# Edits to a nanobody directed at YurK

The target is the bacterial putative HTH-type transcriptional regulator YurK, possibly a single domain of it: MLAPSMSKPHYLQLARQLTEGITQGRYPLGTLLPTELQLCELYGTSRHTVRAALNELQLLGLVSRRKNVGTRVTATQVRHGFQPTLA

The starting binder is a nanobody (VHH) of 117 residues: QVQLVESGGGLVQAGDSLRLSCAASGRTDSIIVEGWFRQAPGKERERVASIFWVGGSTDYADSVKGRFTISRDNAKRTLYLQMNTLKPEDTAVYYCAALAVGDGSYWGQGTQVTVSS

Predicted structure:
């Protein structure tokens, strides 16, 4: 691979884009997100940045990350998110 | 189950412009990011530009920044690459690509761009 030209996008920007896709229903519950390498290749950023973004999604409660399995969508709302009003 | 078909390649002179198109069909509702890649003979494939489906943020390789513009027409399900001020070093097969949740990447067949000096 030729040297990457641009610095990595800020990992929070990538995390926000993925979060929006999950909460809008584009990335269904139970599915695997692409691998770190696939995201690096098409998004044009470092593995460090991609890992940081996926870790952010895990902290928000939206995905689980398992060694040798990948990153799976486990919720469609952020962990500290909405609780419906009972009225 | 996404199919991508590029068009718009050809032979042009240095300094000319070209616009590549990539028509997407099939189930595109899980696409995360789309991009244009290119491969010159004897070289590894390199990313040229990418655009995120949600939010539309873009990124470009340094070698094309300021000359190429990636865009998407959601109504036509078509990705574009506007290539201005073309140079002989831009000669390559250009590929459209998309990355989707659950199923990995999809690639078109490629379209040849040749820039003569």
């Amino acid at each position: 691979m030729l040297a990457p030209s641009m610095s990595k996008p800020h990992y929070l920007q990538l995390a926000r884009q993925l979060t929006e896709g999950i909460t809008q229903g584009r990335y269904p519950l139970g599915t695997l997100l692409p691998t770190e390498l696939q995201l690096c290749e098409l998004y044009g950023t470092s593995r460090h940045t991609v890992r940081a973004a996926l870790n952010e999604l895990q902290l928000l409660g939206l995905v689980s990350r398992r060694k040798n399995v990948g990153t799976r969508v486990t919720a469609t709302q952020v962990r500290h998110g909405f609780q419906p009003t009972l009225a | 189950q996404v199919q991508l078909v590029e068009s718009g390649g050809g032979l042009v002179q240095a300094g000319d412009s070209l616009r590549l198109s990539c028509a997407a069909s099939g189930r595109t509702d899980s696409i995360i990011v789309e991009g244009w890649f290119r491969q010159a003979p004897g070289k590894e494939r390199e990313r040229v530009a990418s655009i995120f489906w949600v939010g539309g943020s873009t990124d470009y390789a340094d070698s094309v920044k300021g000359r190429f513009t990636i865009s998407r027409d959601n109504a036509k399900r078509t990705l574009y690459l506007q290539m201005n001020t073309l140079k002989p070093e831009d000669t390559a097969v250009y590929y459209c690509a998309a990355l989707a949740v659950g199923d990995g990447s999809y690639w078109g067949q490629g379209t040849q761009v040749t820039v003569s000096s």

The site spans two helical stretches of the target, Gln13 to Gln24 and Gln38 to Tyr43, together with loop residues between them and Gly44 just beyond. In the starting complex, the binder's CDR1 backbone hydrogen-bonds to target Arg26, CDR2 lies against the first helical stretch and Tyr43, and CDR3 reaches the loop and the second stretch. The framework adds contacts around target Glu41 and Leu42. All structures and binding effects described here come from computation, not from experiment.

Each mutant is made from, and compared with, the best design so far, called the reference. Residues are numbered sequentially along each chain, without an antibody numbering scheme, and all edits are in the binder.

## p.Phe52Ala

With p.Phe52Ala on the binder, predicted binding falls relative to the reference. Phe52, in CDR2, packs against target Leu14, Gln17 and Tyr43, whereas the alanine mutant cannot be placed reliably on the target. A methyl group presumably covers too little of the largely nonpolar patch that the ring occupies. Phenylalanine is retained.

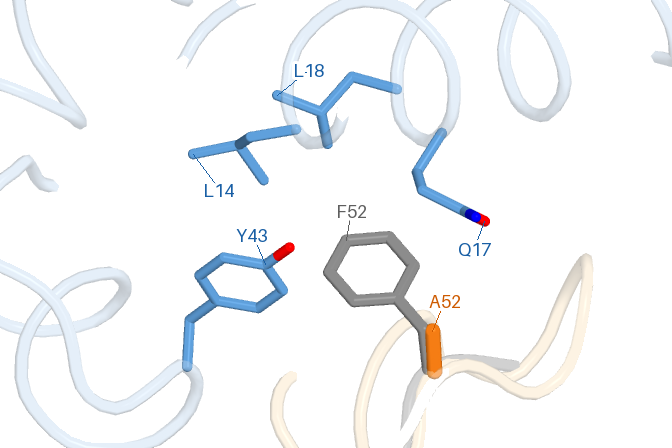
The p.Phe52Ala mutant is laid onto the earlier pose beside target Leu14, Gln17, Leu18 and Tyr43, with the old side chain gray, the new one orange and target residues blue. These views use one predicted model apiece and draw its polar contacts as dashes; some don't hold up in repeat predictions, and the text doesn't count them.

## p.Ala100Thr

Benchmarked against the reference, the p.Ala100Thr mutant ranks about equally for predicted binding. This CDR3 position only grazes target Pro34 with either residue. The small branched side chain seems to be accommodated without finding a partner, and the edit is not carried forward.

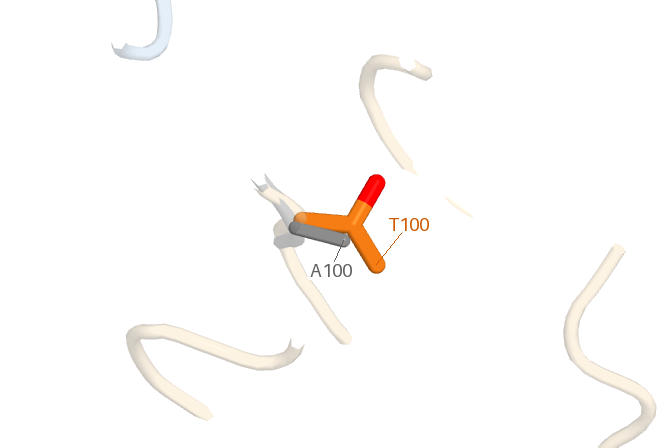
The p.Ala100Thr edit is shown with no target residue near enough to draw.

## p.Gly55Arg

The computed verdict on p.Gly55Arg is greatly reduced binding. Gly55, in CDR2, has no persistent contact with the target, yet arginine leaves the complex without a dependable model. Lost contacts therefore offer no explanation. One possibility is that the loop needs a backbone conformation that glycine adopts more easily than other residues. The reference stands.

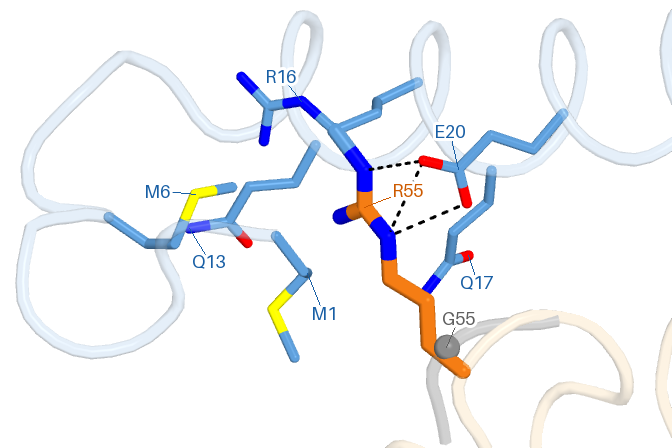
Target Met1, Met6, Gln13, Arg16, Gln17 and Glu20 are drawn around p.Gly55Arg.

## p.Ile31Tyr

The edit p.Ile31Tyr is predicted to leave complex formation essentially unaffected. Ile31, in CDR1, hydrogen-bonds to target Arg26 through its backbone; tyrosine keeps that bond and adds a backbone bond to target Tyr27. These are main-chain interactions, which may explain why the aromatic ring brings no benefit. Isoleucine stays.

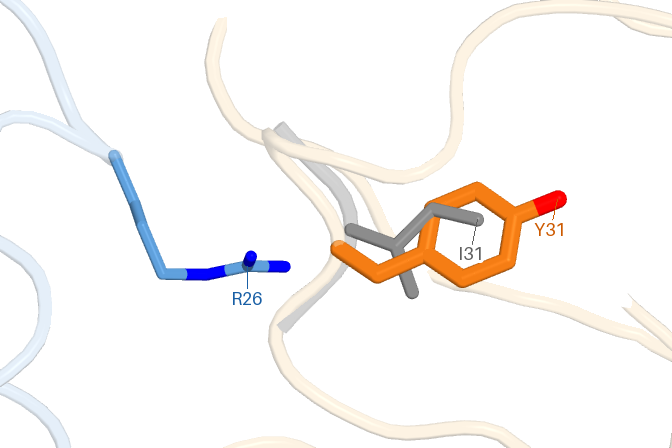
The p.Ile31Tyr edit is shown beside target Arg26.

## p.Asp59Val

Swapping in p.Asp59Val is expected to make the nanobody a much stronger binder. Asp59, in CDR2, lies at the margin of target Tyr43 and Gly44, while valine packs against Tyr43. Binder Val33 and Arg47 also gain packing on that tyrosine, and the hydrogen bond from binder Ser50 moves from the backbone of target Leu42 to that of Tyr43. Binder Thr28 loses its backbone bond to target Arg26, and binder Phe37 its packing on target Glu41.

A carboxylate is costly to shield from water beside an aromatic ring, so a small hydrophobic residue plausibly lets this face of the binder close around Tyr43. The mutant becomes the reference.

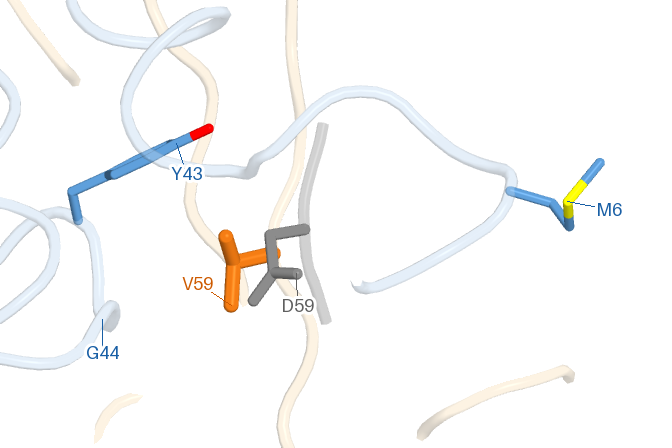
The p.Asp59Val edit is shown with target Met6, Tyr43 and Gly44.

## p.Ile31Pro and p.Gly35Phe

With p.Ile31Pro and p.Gly35Phe on the binder, predicted binding drops sharply. In the reference, these CDR1 positions supply a backbone bond to target Arg26 and a marginal contact with target Leu42, respectively. The double mutant has no well-defined bound arrangement. Proline restricts the backbone and removes its amide hydrogen, while phenylalanine demands room that glycine does not. Either could be responsible, and both are discarded.

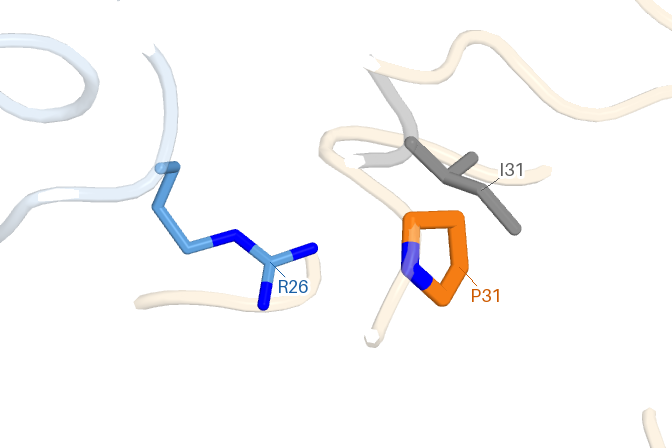
The p.Ile31Pro edit is drawn next to target Arg26.

## p.Val33Leu and p.Trp53Asp

Against the reference, the mutant combining p.Val33Leu and p.Trp53Asp ranks far lower for predicted binding. Leucine in CDR1 packs on target Leu42 and Tyr43, as valine does. In CDR2, aspartate replaces the tryptophan's packing on target Arg26 with a salt bridge.

Elsewhere, binder Ser50 gives up its packing and hydrogen bond at target Tyr43 and returns to the Leu42 backbone, and binder Phe52 loses target Leu18. Binder Phe37 and Ser57 gain packing on target Glu41 and Gln17, respectively. The charge pair apparently cannot offset a poorer fit around Tyr43, although the effects of the two edits cannot be separated. Neither is kept.

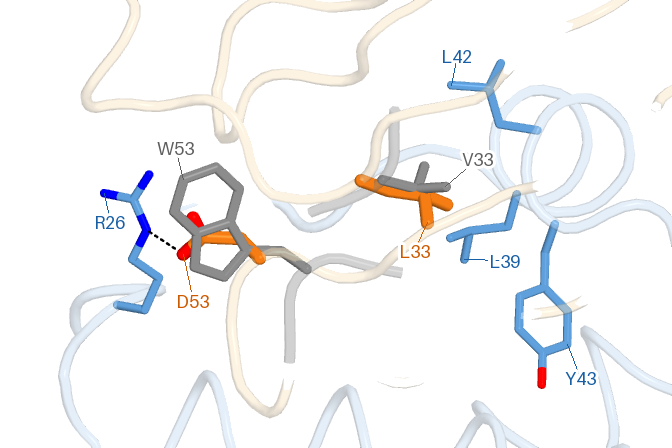
The p.Val33Leu and p.Trp53Asp edits are shown with target Arg26, Leu39, Leu42 and Tyr43.

## p.Gly56Ser

The prediction for p.Gly56Ser is reduced binding. Both residues make only glancing contact with target Gln17, but in the mutant the neighboring binder Ser57 loses its backbone hydrogen bond to that glutamine. Adding a side chain may reshape the CDR2 turn enough to misalign the bond. Glycine is retained.

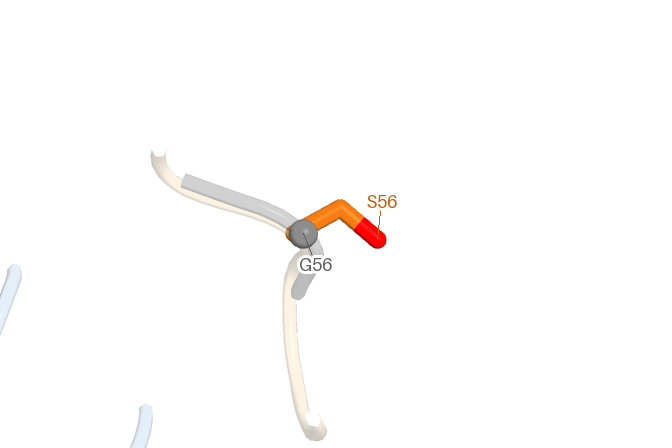
The p.Gly56Ser edit appears without target residues, none being close enough to draw.

## p.Asp103Thr

By computation, p.Asp103Thr likely favors complex formation. Asp103, in CDR3, has no lasting target contact, whereas threonine packs on target Leu32 and forms a backbone hydrogen bond to target Gln38. Binder Val101 loses its packing on target Thr31. An uncharged side chain bearing a methyl group should suit a leucine surface better than a carboxylate does, and may bring the backbone within bonding distance. This mutant is the new reference.

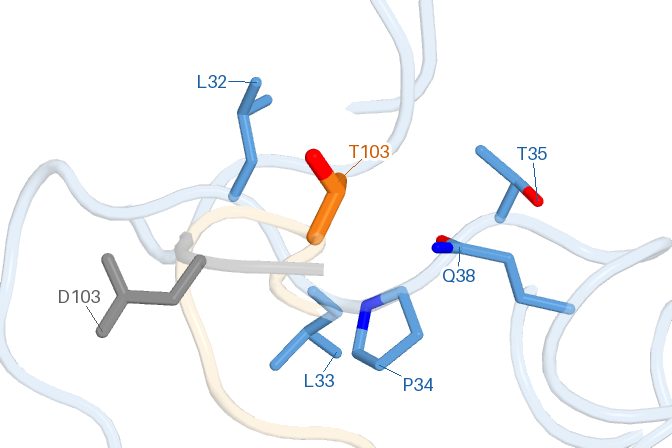
For p.Asp103Thr, the old binder is laid onto the new pose beside target Leu32, Leu33, Pro34, Thr35 and Gln38.

## p.Gly55Ser

Introducing p.Gly55Ser is expected to leave the nanobody a much weaker binder. Serine hydrogen-bonds to target Gln17, which glycine only brushes in the current reference. However, binder Val33 and Ser50 lose their hold on target Tyr43, and Ser50 bonds to the target Leu42 backbone instead. Since a small residue fares badly here as arginine does, loop conformation seems a better explanation than bulk alone. The edit is dropped.

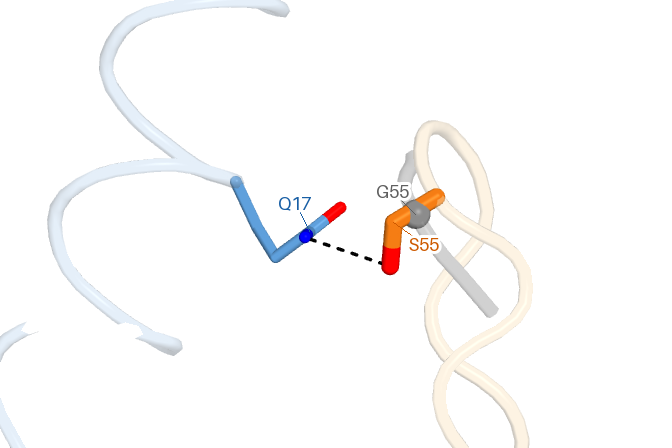
The p.Gly55Ser edit is shown beside target Gln17.

## p.Ile32Val and p.Trp53Ser

With p.Ile32Val and p.Trp53Ser on the binder, predicted binding rises. Valine preserves the CDR1 packing on target Tyr27 and Pro34, and serine replaces the tryptophan's packing on target Arg26 with a hydrogen bond. Binder Val54 now packs on Arg26, binder Gly56 gains a backbone bond to target Gln17, and the backbone bond of binder Ile31 shifts from Arg26 to Tyr27.

Smaller side chains may allow both loops to sit closer, with a hydroxyl serving as a compact partner for the arginine. The gain belongs to the pair, as neither edit is tested alone, and both enter the reference.

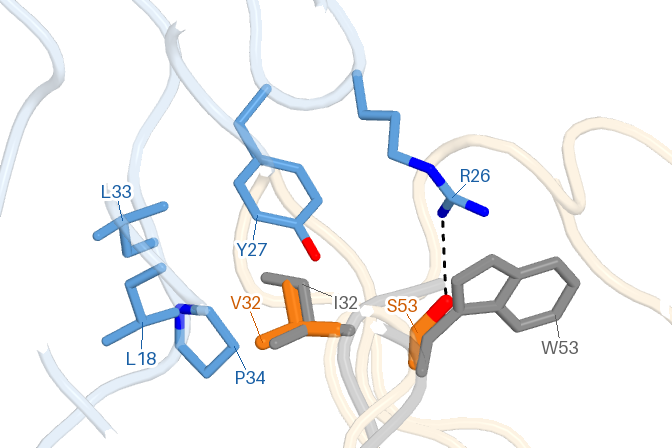
The p.Ile32Val and p.Trp53Ser edits are drawn with target Leu18, Arg26, Tyr27, Leu33 and Pro34.

## p.Ala100Tyr

Compared with the reference, the p.Ala100Tyr mutant ranks far lower for predicted binding. Like alanine, tyrosine scarcely reaches target Pro34. Binder Val101 gains packing on target Leu33, but binder Ser53 switches its hydrogen bond from target Arg26 to Tyr27, and binder Gly56 loses its bond to target Gln17. Given that threonine is tolerated, the large ring may disturb the arrangement of the binder's loops while adding no useful contact of its own. Alanine stays.

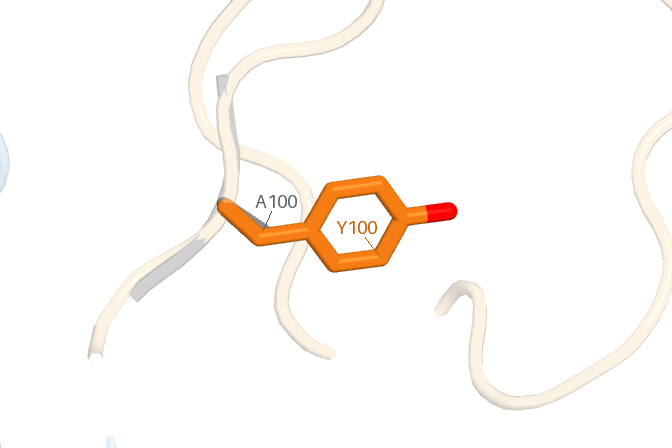
The p.Ala100Tyr edit is shown alone because no target residue lies close enough.

## p.Gly55Leu

The modelled result of p.Gly55Leu is reduced binding. Where glycine just skims target Gln17, leucine packs on target Arg16, Gln17 and Glu20 and makes a backbone bond to Gln17. Binder Ser50 gains packing on target Leu42, while binder Ser57 packs on Gln17 and bonds to target Tyr43.

Against this, binder Ile31, Ser53 and Ser57 lose hydrogen bonds to target Tyr27, Arg26 and Gln13, respectively. The added packing may soften the cost of replacing glycine, but it does not appear to repay it. The reference is unchanged.

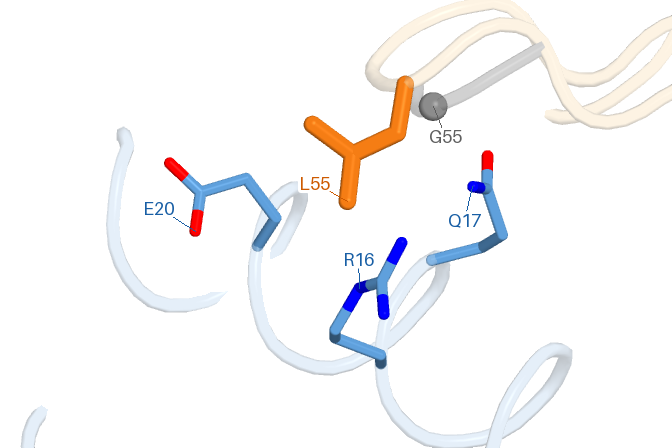
Target Arg16, Gln17 and Glu20 are drawn beside p.Gly55Leu.

## p.Gly55His

The edit p.Gly55His is predicted to disfavor complex formation strongly. Glycine's light contact with target Gln17 gives way to a complex whose geometry cannot be assigned with confidence. Charged, small polar, aliphatic and aromatic replacements all fall short here, consistent with a need for glycine's backbone freedom. Histidine is not adopted.

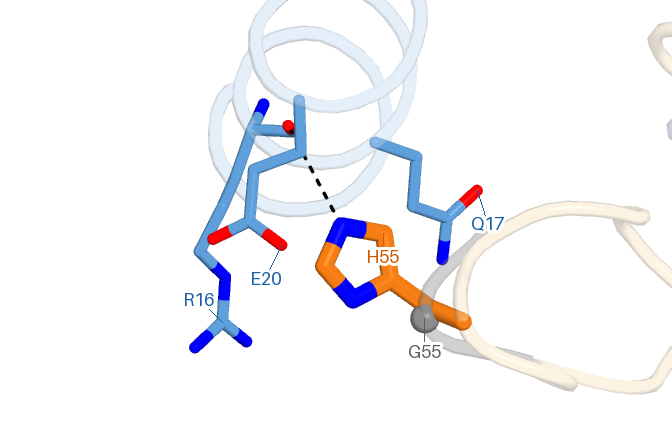
The p.Gly55His edit is shown with target Arg16, Gln17 and Glu20.

## p.Val33Ala

Swapping in p.Val33Ala is expected to give a much weaker binder. Val33 packs on target Leu42 and Tyr43, and the alanine mutant yields no trustworthy model of the complex. Removing the branches probably leaves this hydrophobic junction underfilled. The earlier leucine mutant is confounded by its second edit, but gives no support for enlarging the residue either. Valine is kept.

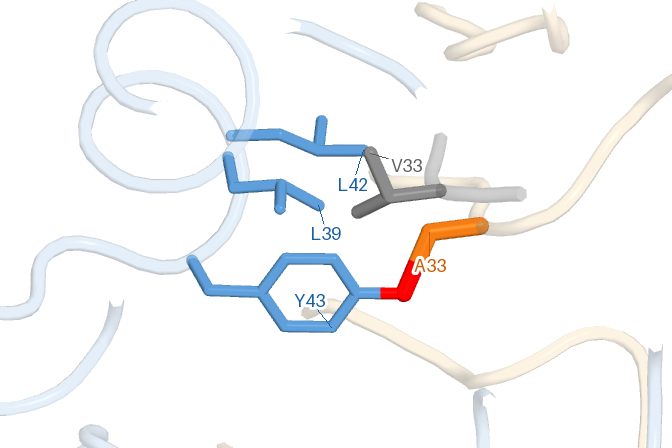
The p.Val33Ala edit is drawn with target Leu39, Leu42 and Tyr43.

## p.Val32Met and p.Ser50Val

With p.Val32Met and p.Ser50Val on the binder, predicted binding falls steeply. In the reference, Val32 packs on target Tyr27 and Pro34, while Ser50 packs on target Tyr43 and hydrogen-bonds to its backbone. No reliable placement emerges for the mutant. Methionine may be too long for its space, and valine lacks the serine hydroxyl, but their contributions remain unresolved. Neither edit is retained.

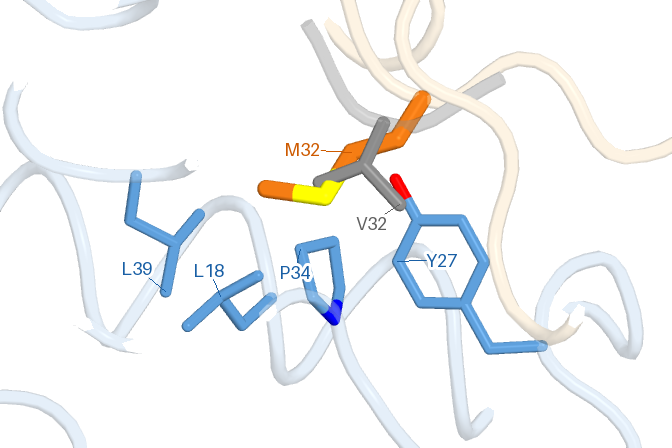
The p.Val32Met edit is shown among target Leu18, Tyr27, Pro34 and Leu39.

## p.Ser30Pro

Measured against the reference in the predictions, the p.Ser30Pro mutant ranks lower for binding. Ser30, in CDR1, lies at the fringe of target Arg26 and Tyr27, and proline packs on Arg26. However, binder Ile31 loses its backbone bond to Tyr27, binder Ser53 exchanges Arg26 for Tyr27 as its partner, and binder Gly56 loses its bond to target Gln17. The rigid ring may shift CDR1 and unsettle the adjoining hydrogen bonds. Serine remains.

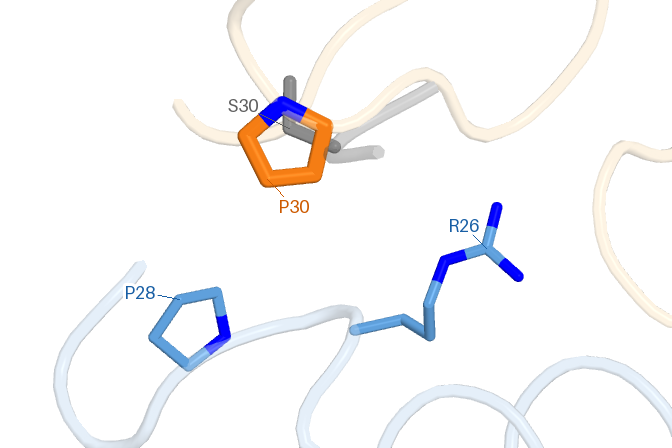
The p.Ser30Pro edit is shown with target Arg26 and Pro28.

## The resulting design

The best design carries p.Ile32Val, p.Trp53Ser, p.Asp59Val and p.Asp103Thr. Its interface is modelled with confidence, and it is predicted to bind far better than the starting nanobody.

Its sequence is: QVQLVESGGGLVQAGDSLRLSCAASGRTDSIVVEGWFRQAPGKERERVASIFSVGGSTVYADSVKGRFTISRDNAKRTLYLQMNTLKPEDTAVYYCAALAVGTGSYWGQGTQVTVSS

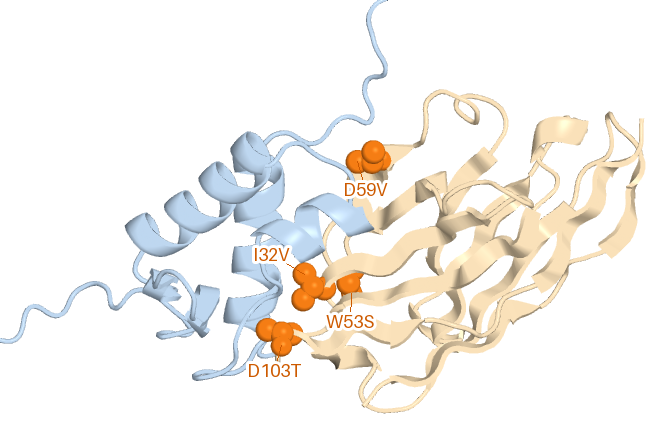
The whole final complex is shown with the target pale blue, the binder pale orange and the side chains that differ from the start as orange spheres.

## What the predictions favor at this site

The predictions favor close, largely hydrophobic packing around target Leu42 and Tyr43. Binder Val33 and Val59 supply compact branched side chains, Phe52 lays an aromatic ring across Tyr43 and the first helical stretch, and Ser50 bonds to the Tyr43 backbone. Binder Phe37, Arg47 and Leu99 complete this region, although no edit tests them.

Along the target loop, the favored combination is binder Val32 against Tyr27 and Pro34 with a small, polar Ser53 at Arg26. Binder Asp29, Ile31 and Gly102 contribute backbone bonds, and an uncharged Thr103 suits target Leu32. Near target Gln17, glycine is preferred at binder positions 55 and 56, probably for the loop shape it permits.

The predictions argue against aspartate at binder positions 59 and 103, truncation of Val33 or Phe52 to alanine, a large ring at position 100, and proline at position 30. A new hydrogen bond, salt bridge or packing contact is not enough in itself: several mutants gain one yet have weaker predicted binding, alongside lost contacts at target Tyr43 or Arg26.